# A helical minibinder against a Maritalea ArsR-type protein

Target, an HTH arsR-type domain-containing protein from Maritalea (possibly a single domain of it): MMYNLNNSSGIDPAFLEFCQALANKNRQRILFEIFTDKSEHKVGEIAEKSGLAISTVSEHLTQMKKAGILTSRRVDNVVFYKVNKEGISHFLRHIETWLTCC

Starting binder, 92 residues: DEEEEEEDAEEAEEEIAYLRYLFALADSLSEQLEEKLEQIREQLENGGRDSGKEREKLLQERVMLKAMKPLLRWYYDKWLGDELEELEEEED

The site was largely helical and hydrophobic. The binder's second helix lay across the target's Phe15, Phe18, Leu22, Phe32, Ile88, Leu92 and Ile95, reaching Trp98 at one end and Lys38 and Lys85 at the other. Its first helix met the target's Glu96 and Leu99. All structures here were computed, so every effect on binding should be read as a prediction.

Each candidate was compared with the parent sequence, meaning the best design up to that point.

## The ends of the second helix's footprint

K57N was predicted to be tolerated. The binder's Lys57 had only grazed the target's Gly10, and asparagine found no lasting partner, which suggested that the lysine contributed little. It was not carried forward.

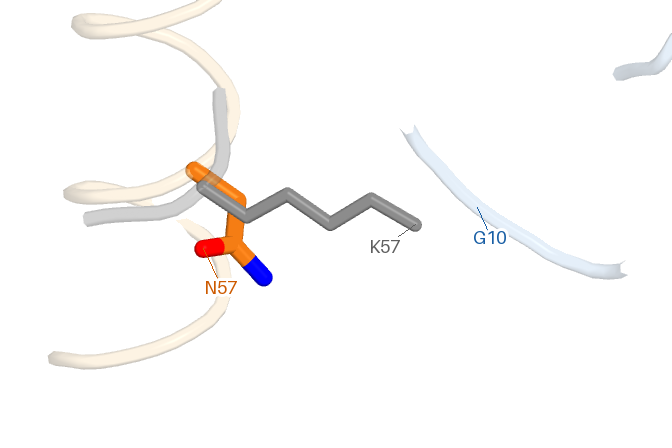
K57N beside the target's Gly10, with the old side chain in gray, the new one in orange and target residues in blue. Throughout, dashed lines are the polar contacts of just the one model drawn; only those that persist from model to model count as bonds in the text.

D82H came out level in the prediction and was not kept. The binder's Asp82 had brushed the target's Lys38, while histidine made no consistent contact. The pose shifted: binder Tyr18 and Tyr21 replaced Leu29 against target Glu96, and binder Lys36 left target Leu99. The hydrogen bond from binder Trp74 to target Thr36 also disappeared.

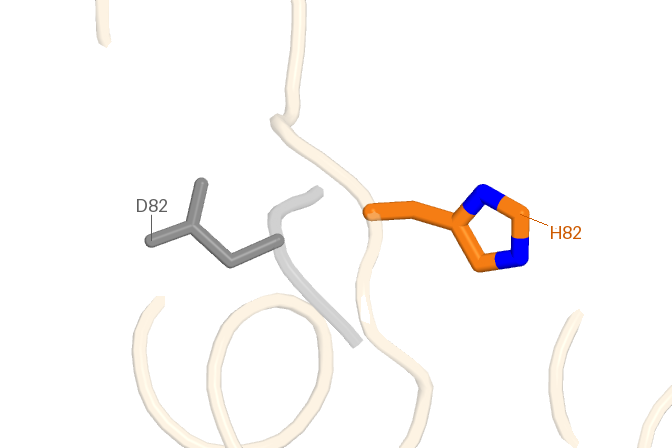
D82H, with the old binder laid onto the new pose and no target residue near enough to draw.

L22M, W79I and E86L together left the modelled interface about as good as before, and the parent sequence stood. Binder positions 22 and 86 had no steady contact before or after. Trp79 had lain against the target's Lys38, Val83 and Lys85, whereas the smaller isoleucine met Asp37 and Lys85. In this combination, another nonpolar side chain seemed able to stand in for the ring.

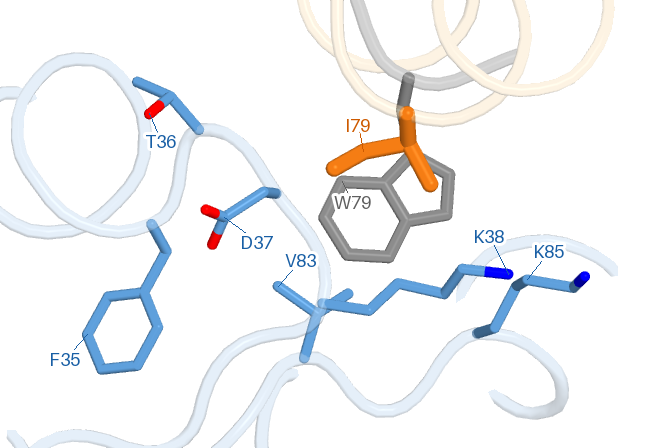
W79I near the target's Asp37, Lys38, Val83 and Lys85.

## Around the target's Leu99, Lys85 and Phe32

Q32W was predicted to be damaging. The binder's Gln32, on the first helix, had rested on the target's Leu99, but the tryptophan variant could not be placed reliably. A large, rigid ring may have been too bulky for this spot.

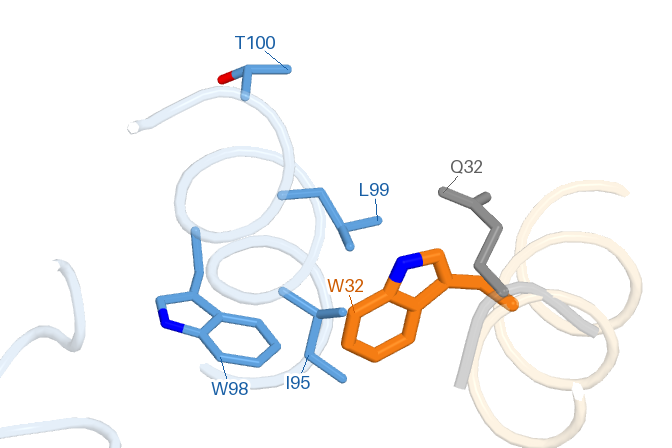
Q32W near the target's Ile95, Trp98 and Leu99.

Y75F made no appreciable difference to the prediction and was not adopted. The binder's Tyr75 had packed against the target's Ile88 and Leu92 and hydrogen-bonded to Ser89. Phenylalanine gave up that bond, kept the packing and also touched Lys85, so the ring appeared to matter more than the hydroxyl.

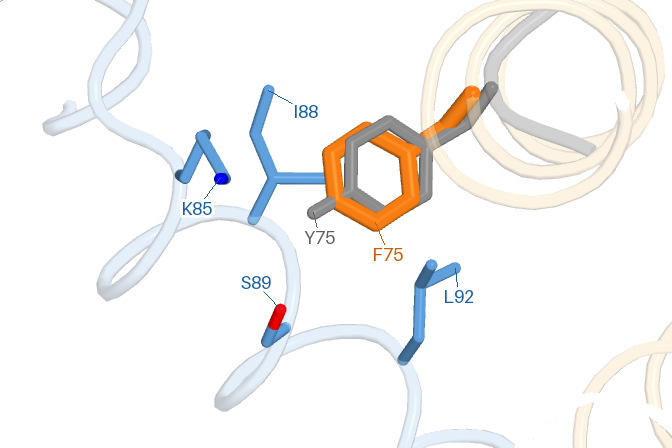
Y75F among the target's Lys85, Ile88, Ser89 and Leu92.

With W79D, the modelled interface deteriorated. No dependable pose replaced the one in which binder Trp79 covered the target's Lys38, Val83 and Lys85. Nearby lysines might seem to invite an acid, but the earlier result with isoleucine suggested that this patch preferred nonpolar contact with the valine or the lysines' carbon chains.

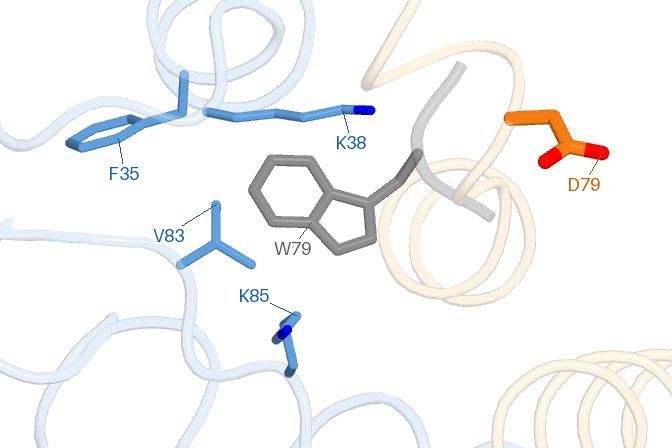
W79D laid onto the earlier design's pose, near the target's Lys38, Val83 and Lys85.

W74Q was predicted to destabilize the complex severely. The binder's Trp74 had packed against the target's Leu31, Phe32 and Thr36 and hydrogen-bonded to Thr36, and the glutamine variant had no reliable pose. Earlier candidates had lost that bond without penalty, so the likelier cost was the indole's broad hydrophobic face.

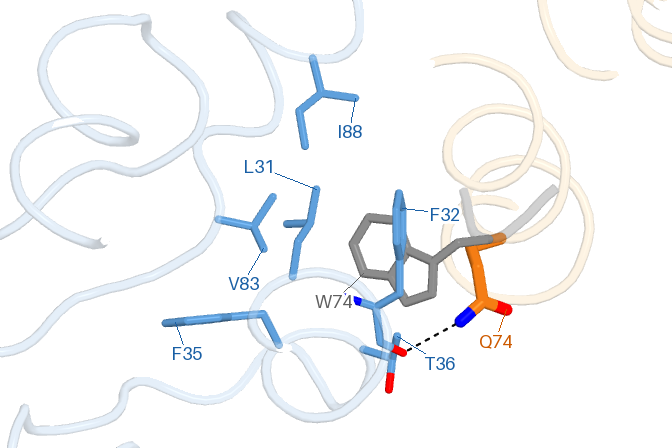
W74Q beside the target's Leu31, Phe32, Thr36 and Ile88.

## The hydrophobic center

L33F was predicted to be neutral and was left behind. The binder's Leu33 had scarcely reached the target's Leu99, while phenylalanine packed on both Ile95 and Leu99. Binder Met64 lost contact with target Trp98, however, which may have offset the gain.

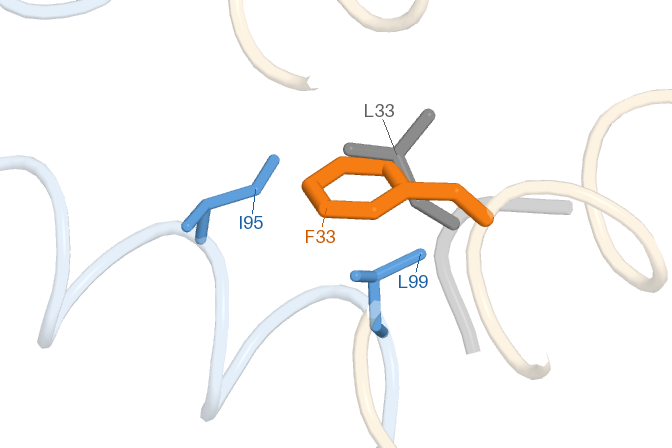
L33F against the target's Ile95 and Leu99.

L72A came out ahead in the prediction and became the parent sequence. The binder's Leu72 had packed on the target's Leu92, which alanine hardly reached. Elsewhere, binder Lys36 gained target Trp98, binder Ala67 traded target Ala23 for Cys19, and binder Met64 left target Leu16. Removing bulk may have let the helix settle more comfortably, though the contacts did not establish this.

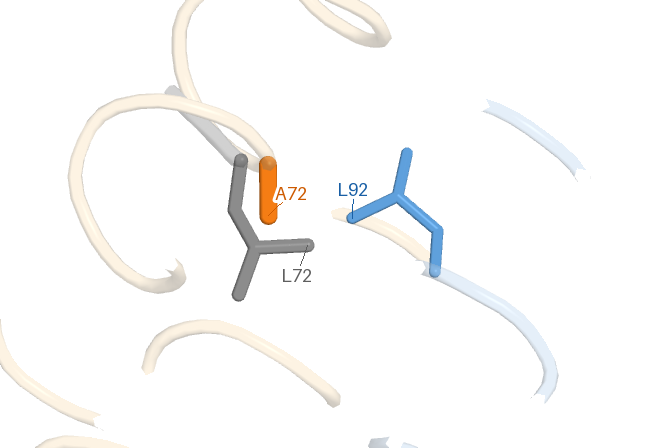
L72A opposite the target's Leu92.

M64Y came out behind the new parent sequence in the prediction. The binder's Met64 had fitted among the target's Ile11, Phe15, Cys19 and Trp98. Tyrosine kept Cys19 but otherwise turned to Leu16 and Gln20, hydrogen-bonding to the latter. The rigid ring probably suited this hydrophobic patch less well than flexible methionine, despite the added bond.

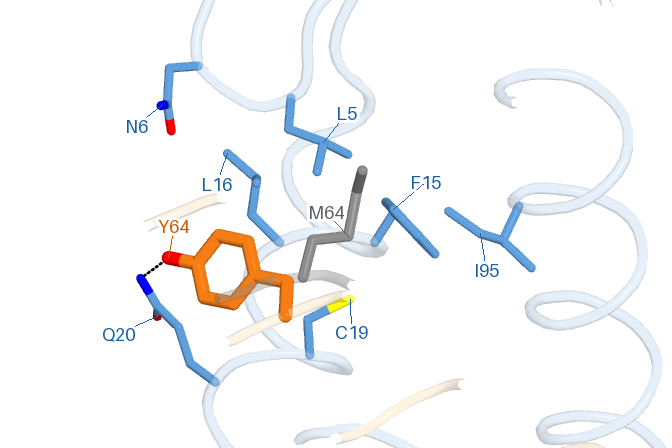
M64Y near the target's Phe15, Leu16, Cys19 and Gln20.

K57Y, A67G and M68R together were predicted to be very damaging, and no pose could be trusted. In the binder, Lys57 had lacked a steady partner, Ala67 had touched the target's Cys19 and Leu22, and Met68 had nestled among its Phe15, Phe18, Cys19, Phe91, Leu92 and Ile95. Burying arginine there would be costly, and glycine tends to weaken helices, but the effects could not be separated.

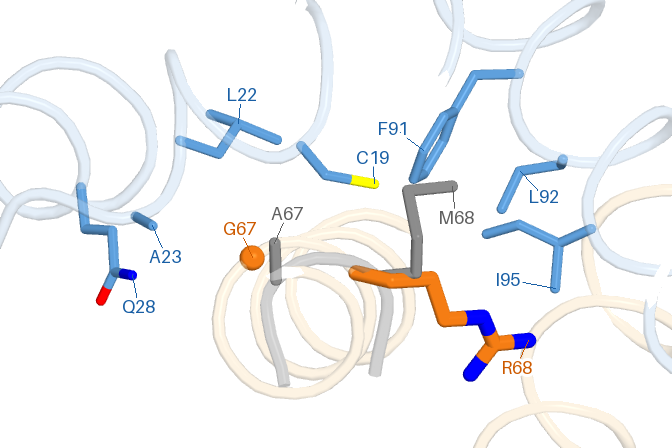
M68R and A67G near the target's Cys19, Leu22, Phe91, Leu92 and Ile95.

The modelled interface also deteriorated sharply with M64E, M68F and E83Q, which gave no credible pose. Both binder methionines had occupied hydrophobic surroundings that included the target's Phe15 and Cys19, while binder Glu83 had no steady contact in this parent sequence. A charge at position 64 or a stiff ring at 68 could each have been responsible.

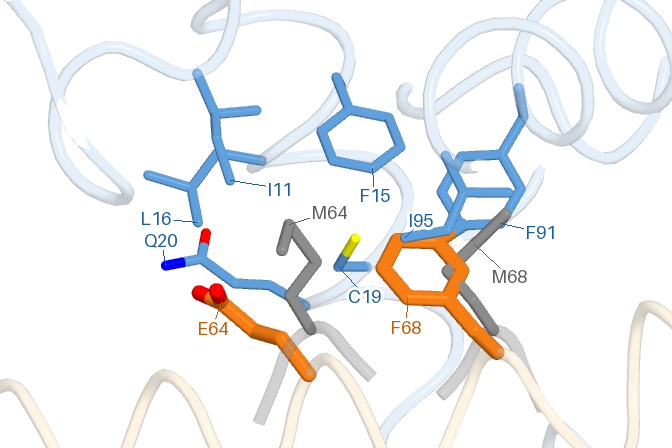
M68F and M64E near the target's Ile11, Phe15, Cys19, Phe91 and Ile95.

## The flanks of the interface

K36E, P70A and Y75F were predicted to be advantageous as a set, and all were carried forward. The binder's Glu36 kept the target's Leu99 but lost the Trp98 contact that lysine had made. Ala70 touched target Phe32 as proline had, and Phe75 retained the packing on Lys85, Ile88 and Leu92 without the bond to Ser89.

The pose shifted, bringing binder Tyr21, Leu22 and Leu25 onto the target's Arg93, Ser89 and Leu92, respectively. Binder Glu61 and Met64 left target Trp98, and Met64 also left Phe15. Removing a mid-helix proline may have changed how the helices sat, but no single substitution could be credited, and Y75F alone had been neutral in an earlier background.

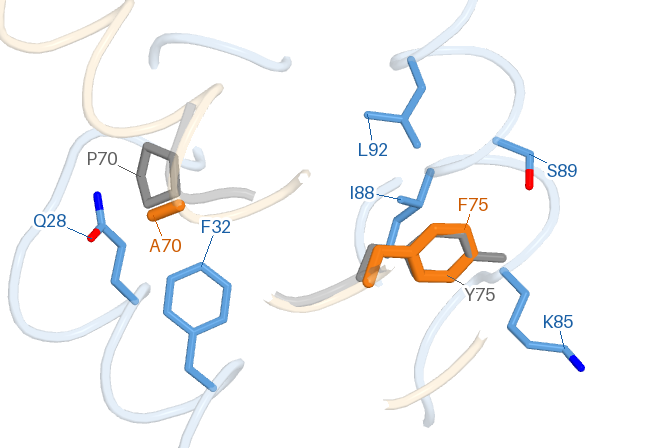
Y75F and P70A near the target's Phe32, Lys85, Ile88, Ser89 and Leu92.

E61L fell far behind in the prediction, with no reliable pose. The binder's Glu61 had no consistent target contact in the parent sequence, so lost contacts did not explain the result. An added hydrophobic side chain may have encouraged competing arrangements.

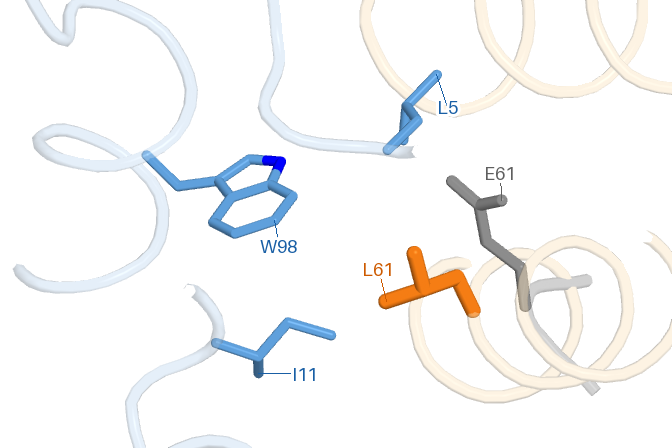
E61L near the target's Leu5, Ile11 and Trp98.

D82P was predicted to stabilize the complex and joined the parent sequence. The binder's Asp82 had only skimmed the target's Lys38, and proline had no steady partner. Binder Trp74 gained target Ile88 while losing its bond to Thr36, and binder Trp79 gained target Asp37. Binder Ala67 left target Ala23, and binder Lys78 lost a backbone hydrogen bond to target Lys38. Since histidine here had been neutral in the starting design, proline's backbone constraint seemed a likelier cause than removal of the charge.

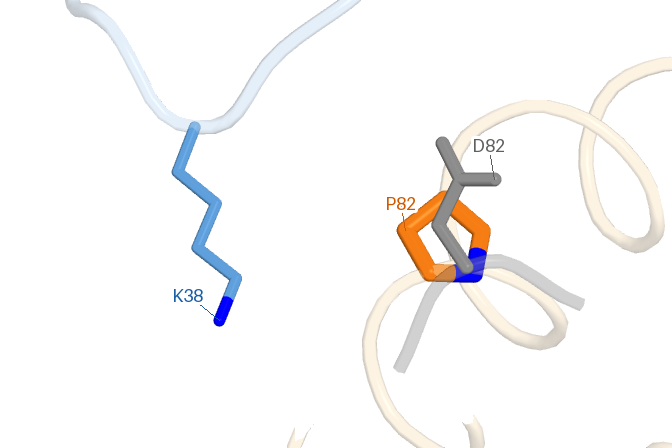
D82P near the target's Lys38.

I40T, E61L and M64Y together were predicted to destabilize the complex greatly. Binder position 40 had no steady contact with either side chain. Leu61 reached the target's Leu5 and Trp98, where glutamate had been unengaged, and Tyr64 packed on Cys19, Gln20 and Ala23, where methionine had only grazed Cys19. The pose moved, and binder Tyr21, Leu22 and Leu25 lost their contacts with target Arg93, Ser89 and Leu92, although Tyr18 and Tyr21 found Glu96. Both E61L and M64Y had been unfavorable alone, so either could have contributed.

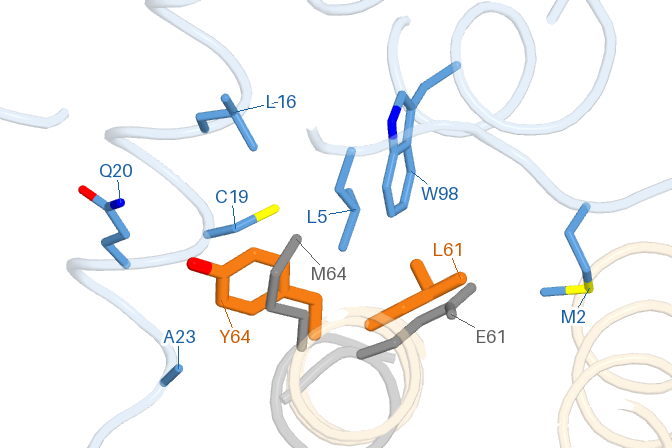
M64Y and E61L near the target's Leu5, Cys19, Gln20, Ala23 and Trp98.

## The interface as a whole

The best design carried K36E, P70A, L72A, Y75F and D82P. It came out far ahead of the start in the prediction, with a confidently modelled interface.

Its sequence: DEEEEEEDAEEAEEEIAYLRYLFALADSLSEQLEEELEQIREQLENGGRDSGKEREKLLQERVMLKAMKALARWFYDKWLGPELEELEEEED

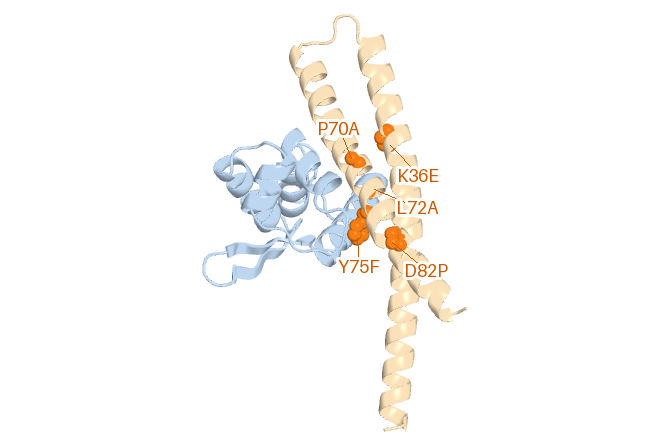
The final complex, with the target in pale blue, the binder in pale orange and side chains that differ from the start as orange spheres.

The predictions favored a continuous nonpolar face on the binder's second helix. Met68 lay among the target's Phe15, Phe91, Ile95 and Trp98, with Leu65 also on Trp98 and Leu71 on Phe18, Leu22 and Phe32. Large rings suited the binder's next positions: Trp74 against target Leu31, Phe32, Val83 and Ile88, Phe75 against Ile88 and Leu92, and Trp79 against Val83 and the neighboring lysines. On the first helix, Leu25, Leu29 and Leu33 covered the target's surface from Leu92 to Leu99. Polar contacts at the rim included a hydrogen bond from binder Tyr18 to target Arg93 and a salt bridge from binder Glu83 to target Lys85.

The models also favored alanine at binder position 72, proline at 82 and, as a group, Glu36, Ala70 and Phe75. They argued against tryptophan at 32, leucine at 61, tyrosine at 64, glutamine at 74 and aspartate at 79. Charges at 64 or 68 looked risky too, though they were tested only in combinations. Overall, the predictions favored well-fitted hydrophobic packing over added bulk or the preservation of any one hydrogen bond.